Q: The target is adenosylmethionine decarboxylase from Actinomyces.

Target sequence: MRAGICSVTYGFHGAQHDRLNDPGLVHAALVEAAASAGLTAVASTHHAFEPQGLSAVVLLSESHIAAHTWPETGRAYVTLTSCKAMSRRAIEALGEQLAARLGASGVESRAVSLSEEGPR

Starting nanobody, numbered sequentially like the target: QVQLVESGGGLVQAGGSLRLSCAASGFTISGALLAWYRQAPGKEREWVAAIDSTGGSTKYADSVKGRFTISRDNAKNTVYLQMNSLKPEDTAVYYCYVVTSQPYWGQGTQVTVSA

Predicted starting complex, target first:
Amino acid sequence: MRAGICSVTYGFHGAQHDRLNDPGLVHAALVEAAASAGLTAVASTHHAFEPQGLSAVVLLSESHIAAHTWPETGRAYVTLTSCKAMSRRAIEALGEQLAARLGASGVESRAVSLSEEGPR
Amino acid sequence: QVQLVESGGGLVQAGGSLRLSCAASGFTISGALLAWYRQAPGKEREWVAAIDSTGGSTKYADSVKGRFTISRDNAKNTVYLQMNSLKPEDTAVYYCYVVTSQPYWGQGTQVTVSA
Repeated sequence: MRAGICSVTYGFHGAQHDRLNDPGLVHAALVEAAASAGLTAVASTHHAFEPQGLSAVVLLSESHIAAHTWPETGRAYVTLTSCKAMSRRAIEALGEQLAARLGASGVESRAVSLSEEGPR
Repeated sequence: QVQLVESGGGLVQAGGSLRLSCAASGFTISGALLAWYRQAPGKEREWVAAIDSTGGSTKYADSVKGRFTISRDNAKNTVYLQMNSLKPEDTAVYYCYVVTSQPYWGQGTQVTVSA
């Protein structure tokens, strides 16, 4: 029985244009991040924008991770929902991992957790 | 064991066509993002084309848009790259790339386009 849901939203700035417009790199960053959180990717989809940018979603066994990129401004957002608890240190480390893959100079995050079963 | 095997490369004259294939074994490509990358001598590897798990969404690098078509056949566990109107600047090693629970790279196939 799962303990609850944790959702984290990452905002990146100063990311490299060519990386944010590279579908394989963005998808790899998402599945690698999911794996670091102990989650398993099962399917993916994306939508490419003209002239650039993409939205990518990776379906996980019980959750998802998604990205939206703006190569023209060097910005991206990644949302991860996890069925596993994540410490603040783990959340920050994952953000740094994603920033390195996207070539971002900065990242911020906000996390929300909801428990299916309260404290007992 | 997991393998990606590219085939269909070779020497072709400018204006010609080639069809690359990449057969996966040891895992299924169903549910995976599939892509092709290429690396010319002395250059960094660059993405060429990508296709989502359903085949409904594709993306191409500007340099190949309108000339190349990526496709997938999940039943044959294979991804394809149809390359038309080939130019000498398309000369490169072409790599199959599959993202499932982790990324996988093929060993590459050489494409040489003579003037």

A: All structures and binding outcomes here are computed predictions, not measurements.

Q: What does the binder mutation Ser101Ile do?

A: Predicted affinity is lower. Ser101, in CDR3, only grazes target Val31, Ala35 and Ala41. Isoleucine adds branched bulk and removes a hydroxyl, but the variant cannot be placed reliably, leaving the cause unclear.

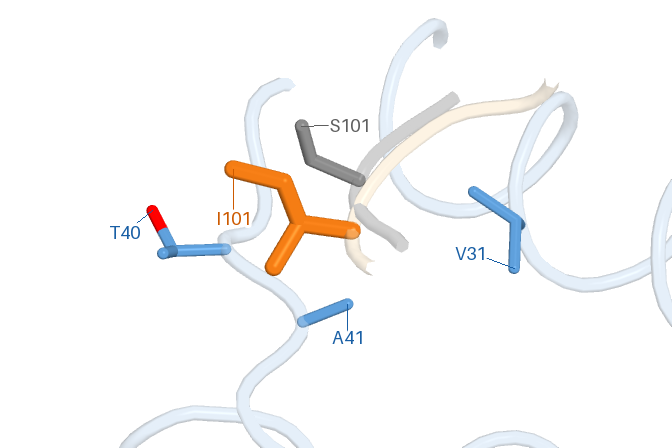
Ser101Ile near target Val31, Thr40 and Ala41, with the old side chain gray, the new orange and target residues blue. Throughout, dashed lines are the polar contacts of just the one model drawn; the description keeps to bonds found in a majority of the models.

Q: What about Gly31His + Ile51Gln + Val99Trp?

A: The modelled interaction gets much weaker. In the parent, Gly31 in CDR1 shares a backbone hydrogen bond with target Ser44, Ile51 in CDR2 brushes His46, and Val99 rests against His27 and Val31. The new rings may crowd these sites, though no dependable arrangement emerges.

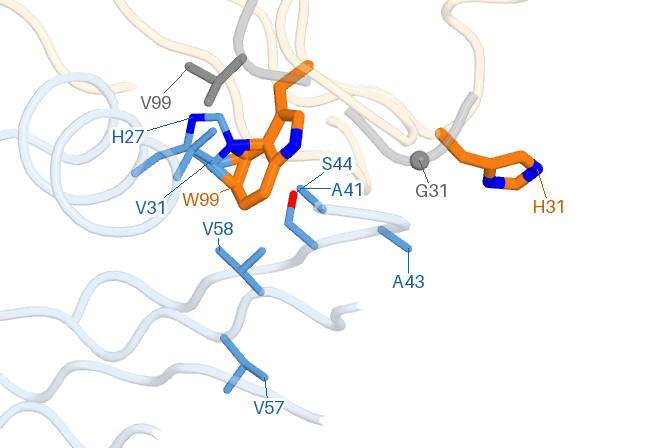
Val99Trp and Gly31His with target His27, Val31 and Ser44.

Q: And Ser30Tyr + Leu33Asn + Asp52Ser?

A: This is a far poorer predicted binder, of uncertain placement. Ser30 has no lasting contact, but Leu33 leans on target His27 and Asp52 hydrogen-bonds to Thr45. Losing leucine's hydrophobic surface or aspartate's carboxylate could be responsible.

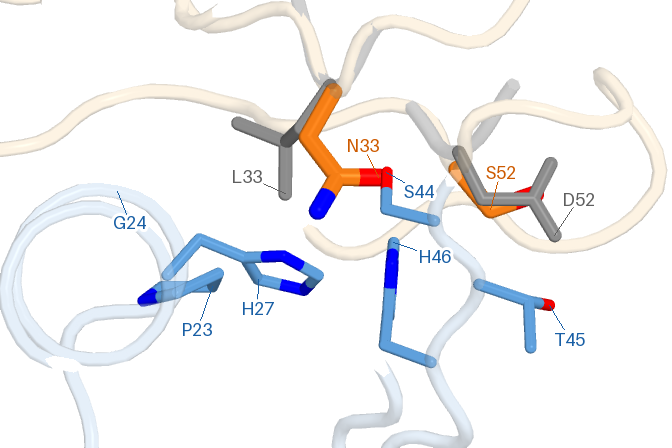
Leu33Asn and Asp52Ser overlaid on the parent's pose, near target His27 and Thr45.

Q: How does Asp52Gly + Lys59Tyr + Val99Ala fare?

A: It is predicted to be damaging. Glycine cannot keep Asp52's side-chain bond to target Thr45, and alanine offers less to His27 and Val31. Tyrosine replaces a lysine that bonds to target Asn21 and lies along Pro23 and Ala48. The new contacts are unresolved.

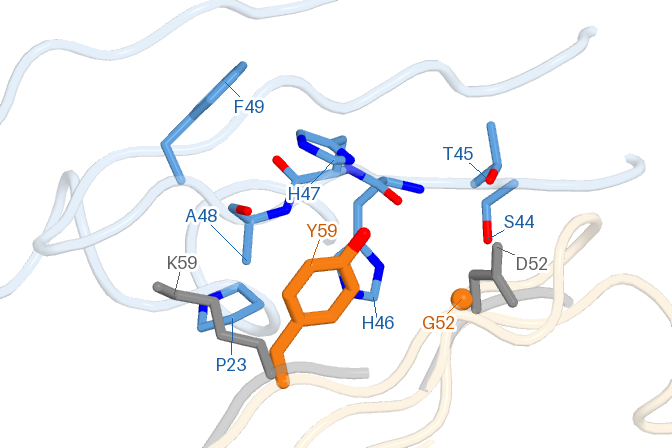
Lys59Tyr and Asp52Gly overlaid on the parent's pose, near target Pro23, Thr45 and Ala48.

Q: What happens with Asp52Glu alone?

A: Predicted affinity is much lower. Glutamate keeps the charge but reaches one carbon further, suggesting that the bond to target Thr45 depends on aspartate's length. The variant's own geometry is uncertain.

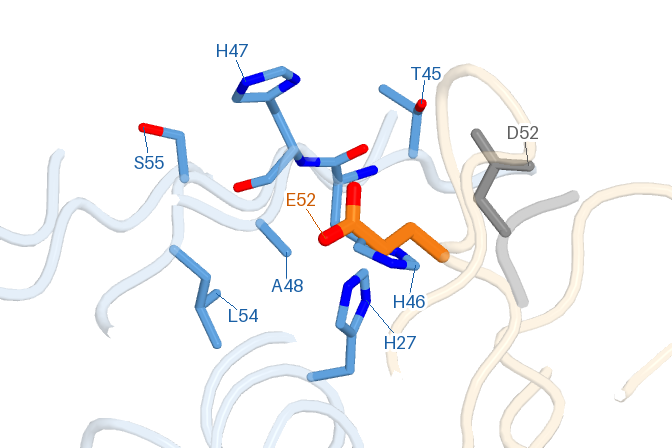
Asp52Glu overlaid on the parent's pose, near target Thr45 and His46.

Q: And Ile51Phe?

A: The modelled interaction gets far weaker, with no trustworthy placement. Ile51 hardly meets target His46, so contacts do not explain this. The ring might disturb the packing that supports CDR2.

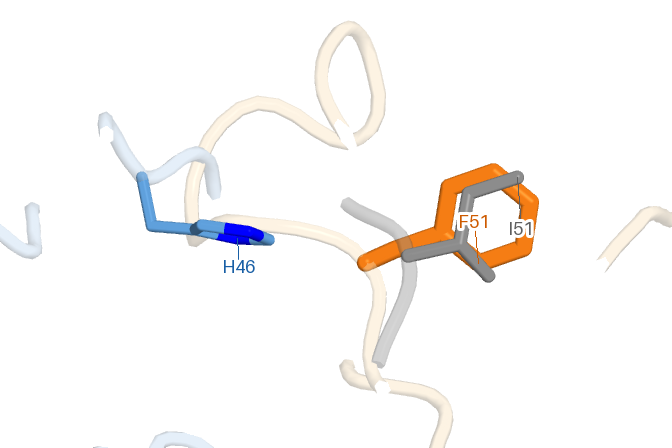
Ile51Phe overlaid on the parent's pose, near target His46.

Q: What does Ser57Asn do?

A: It gives a far better predicted binder and becomes the parent. Ser57, in CDR2, hydrogen-bonds to the backbone of target His46. Asn57 bonds to His46 through its own backbone and adds a hydrogen bond to Thr45, so the longer amide probably fastens this strand more securely. The gain comes despite binder Asp62 nearing the like-charged target Glu50.

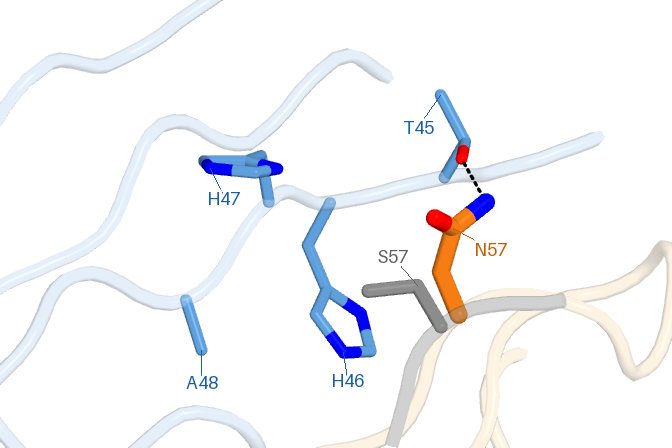
Ser57Asn with target Thr45 and His46.

Q: What about Leu33Phe + Leu34Ala + Ser101Gln?

A: The combination is predicted to be tolerated, with no clear gain, so the parent stays. Phe33 extends leucine's contact with target His27 to Pro23, Gly24 and His46, and Gln101 hydrogen-bonds to the Ala41 backbone. Position 34 makes no lasting contact either way. Binder Tyr97 gains a bond to target Gly24, but binder Gly31, Tyr37 and Lys59 each lose one, perhaps cancelling the benefit.

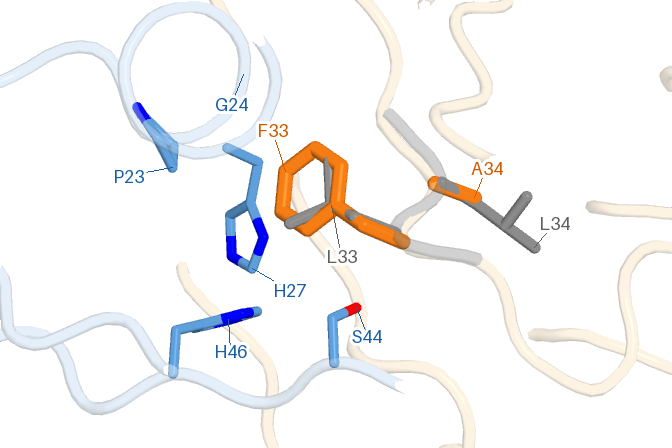
Leu33Phe and Leu34Ala with target Pro23, Gly24, His27 and His46.

Q: And Leu33Phe + Lys59Ala + Ser101Gln?

A: Predicted affinity is higher, and all three carry forward. Phe33 again spreads across target Pro23, Gly24, His27 and His46, and Gln101 again bonds to Ala41. Ala59 gives up the bond to target Asn21, and binder residues 31 and 33 lose theirs to Ser44. Keeping Leu34, trimming Lys59, or both could explain the difference from the previous round.

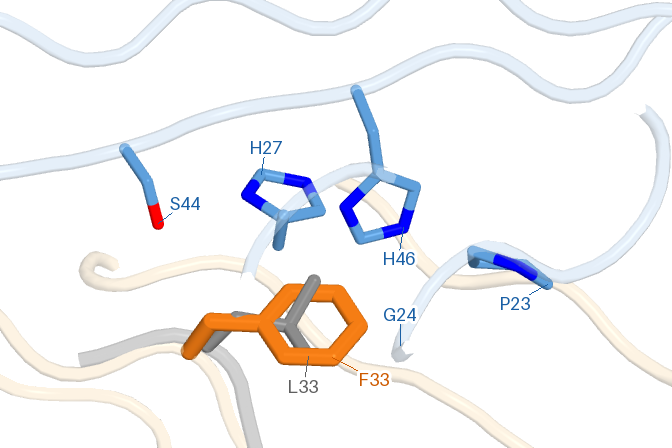
Leu33Phe with target Pro23, His27, Ser44 and His46.

Q: How does Ser53Gly + Thr58Ser + Gln101Asp compare?

A: It is predicted to be highly damaging, and its placement is unreliable. Ser53, in CDR2, holds the target Ser44 backbone through both main chain and hydroxyl, and glycine lacks that hydroxyl. Aspartate may be unable to replace glutamine's bond to target Ala41. Thr58 only skims His46.

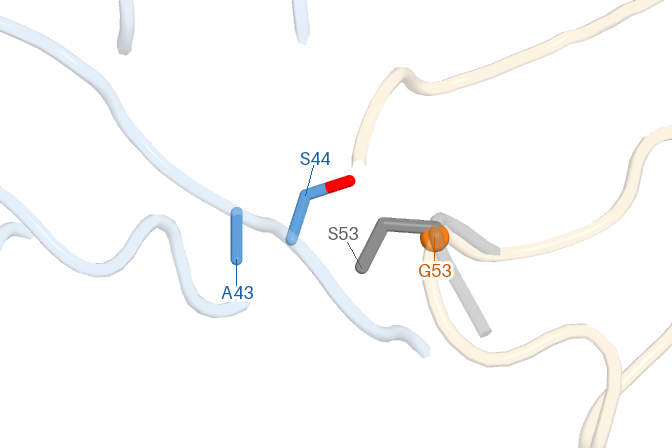
Ser53Gly overlaid on the parent's pose, near target Ala43 and Ser44.

Q: What comes of Ser53Asn + Asn57Phe + Thr58Val?

A: The modelled interaction gets much weaker. Phenylalanine cannot supply Asn57's side-chain bond to target Thr45, and asparagine may fit poorly where Ser53 meets Ala43 and Ser44. Without a settled structure, neither can be separated from the change at 58.

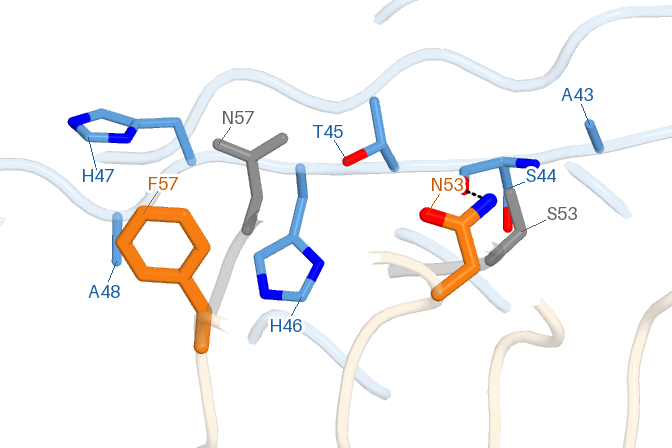
Ser53Asn and Asn57Phe with target Ser44, Thr45 and His46.

Q: And Phe33Arg?

A: Predicted affinity is far lower. A flexible, charged chain probably cannot replace the flat ring nestled among target Pro23, Gly24, His27 and His46, although where it would lie is unclear.

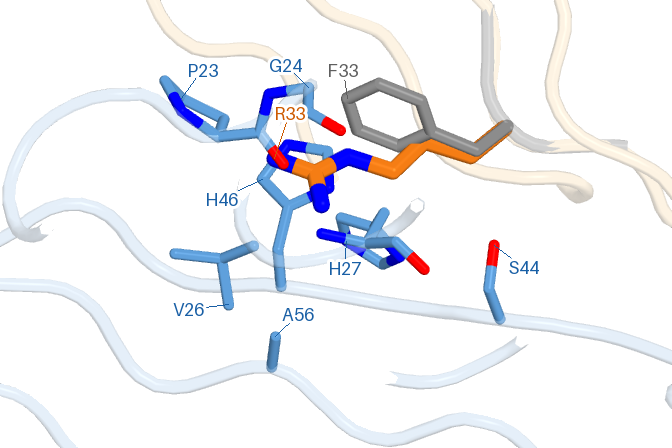
Phe33Arg overlaid on the parent's pose, near target Pro23, His27 and His46.

Q: What about Ser53Asn + Val99Phe + Pro103Phe?

A: This is a much poorer predicted binder, with no convincing arrangement. In CDR3, Val99 sits against target His27 and Val31, and Pro103 against Ala28 and Glu32. Two rings may overcrowd that helix, or the change opposite target Ser44 may be responsible.

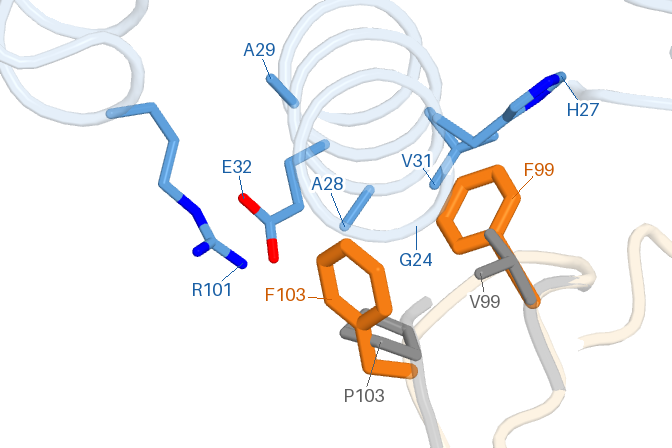
Val99Phe and Pro103Phe overlaid on the parent's pose, near target His27, Ala28, Val31 and Glu32.

Q: How does Phe33Thr + Thr58Lys + Gln101Leu do?

A: It is predicted to be severely damaging. Threonine is probably too small to span target Pro23 to His46, leucine has no amide for Ala41, and lysine brings charge near His46. The new contacts cannot be established.

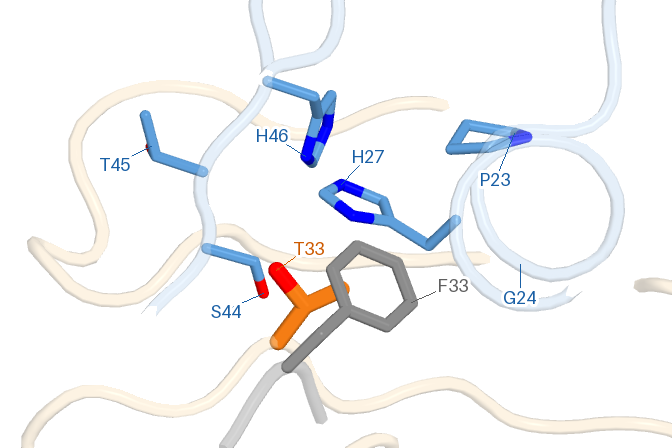
Phe33Thr with target Pro23, His27 and His46.

Q: And Ala50Phe + Ala59Thr + Val99Leu?

A: Predicted affinity is much lower. Both alanines lie just within reach of target His46, while Val99 already meets His27 and Val31. All three replacements are larger, so crowding is plausible, but the complex is too uncertain to tell.

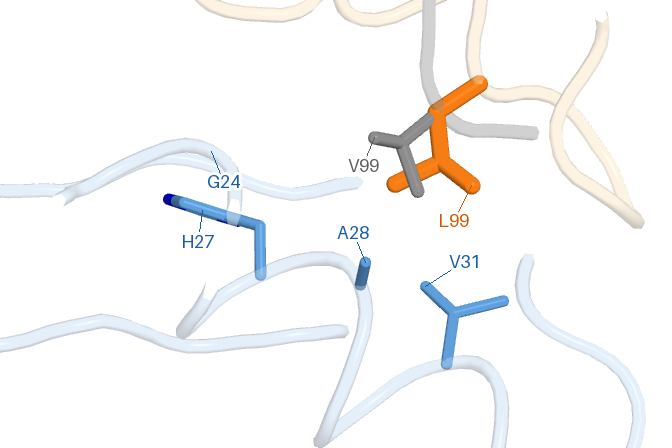
Val99Leu with target His27 and Val31.

Q: What happens with Thr54Ser + Thr100Gln + Pro103Glu?

A: The set is predicted to be advantageous and becomes the parent. Glu103 keeps proline's contact with target Ala28 and adds a salt bridge to target Arg101, though it sits near the like-charged Glu32. Position 54 stays without a lasting partner, and 100 still only brushes target Val31 and Ala41. The salt bridge is a plausible cause, but no variant isolates it.

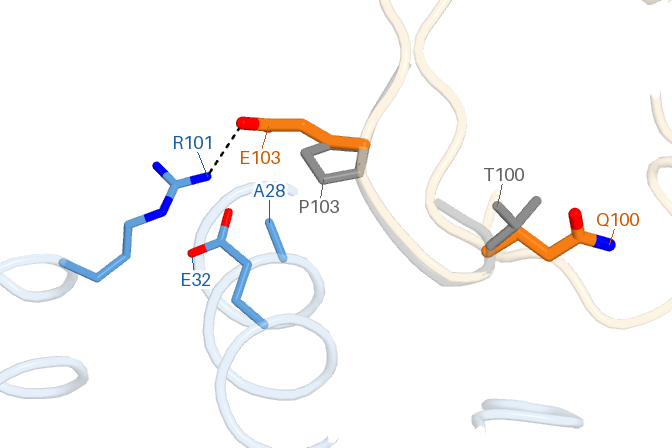
Pro103Glu and Thr100Gln with target Ala28, Glu32 and Arg101.

Q: What about Gly31Thr + Ile51Asn + Asp52Ser?

A: The modelled interaction gets far weaker. Ser52 hydrogen-bonds to target His46 in place of Thr45, while positions 31 and 51 remain marginal contacts. Binder Asn57's bonding to His46 rearranges, Ser53 leaves target Ala43, and Val99 leaves His27. This suggests a shifted fit that a new backbone bond from binder Ser54 to target Ser44 cannot offset.

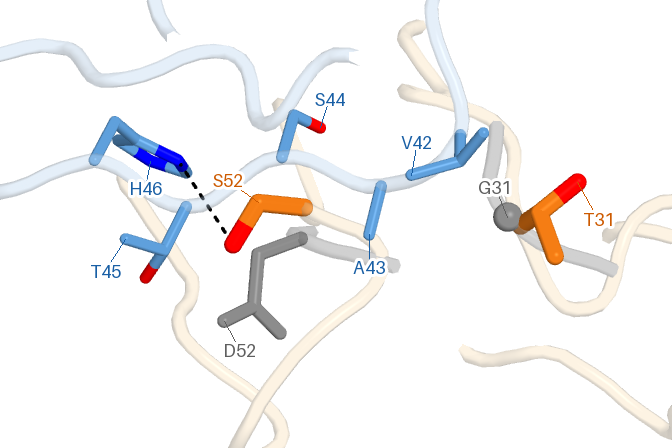
Asp52Ser and Gly31Thr with target Ala43, Ser44, Thr45 and His46.

Q: Which design is best overall?

A: The one carrying Leu33Phe + Thr54Ser + Ser57Asn + Lys59Ala + Thr100Gln + Ser101Gln + Pro103Glu is a far better predicted binder than the start, with a confidently modelled interface.

Its sequence is: QVQLVESGGGLVQAGGSLRLSCAASGFTISGAFLAWYRQAPGKEREWVAAIDSSGGNTAYADSVKGRFTISRDNAKNTVYLQMNSLKPEDTAVYYCYVVQQQEYWGQGTQVTVSA

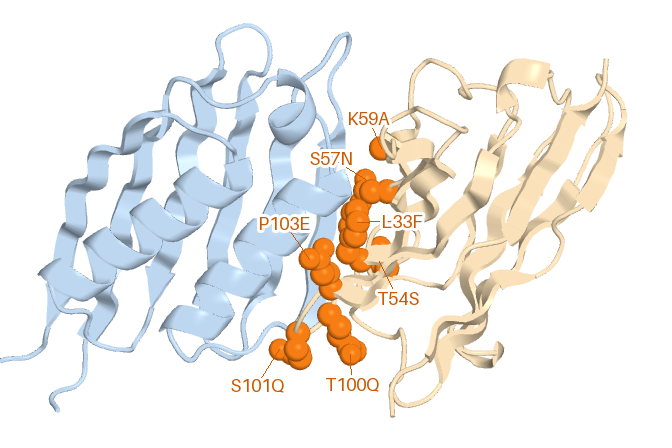
The final complex, with the target pale blue, the binder pale orange and side chains that differ from the start as orange spheres.

Q: What does this target want from a binder?

A: The predictions favor short polar side chains along the target strand from Ser44 to His46: binder Asp52, Ser53 and Asn57, the last being the only gain traced to a single mutation. Against the target helix from Pro23 to Glu32, they favor an aromatic ring at binder position 33 and a compact valine at 99. At the edges, binder Gln101 bonds to target Ala41 and Glu103 pairs with target Arg101, though both arrive alongside other changes.

Unchanged binder residues complete the interface: Tyr37 bonds to target Asp22 and Gly24, Trp47 covers Pro23, Tyr97 bonds to Gly24, and Lys65 pairs with Glu50.

The predictions argue against glutamate at binder position 52, phenylalanine at 51 and arginine at 33, each very damaging alone, and against isoleucine at 101. Every variant altering Ser53 or Val99 is also a poorer predicted binder, but always with other mutations present, so that warning is less certain.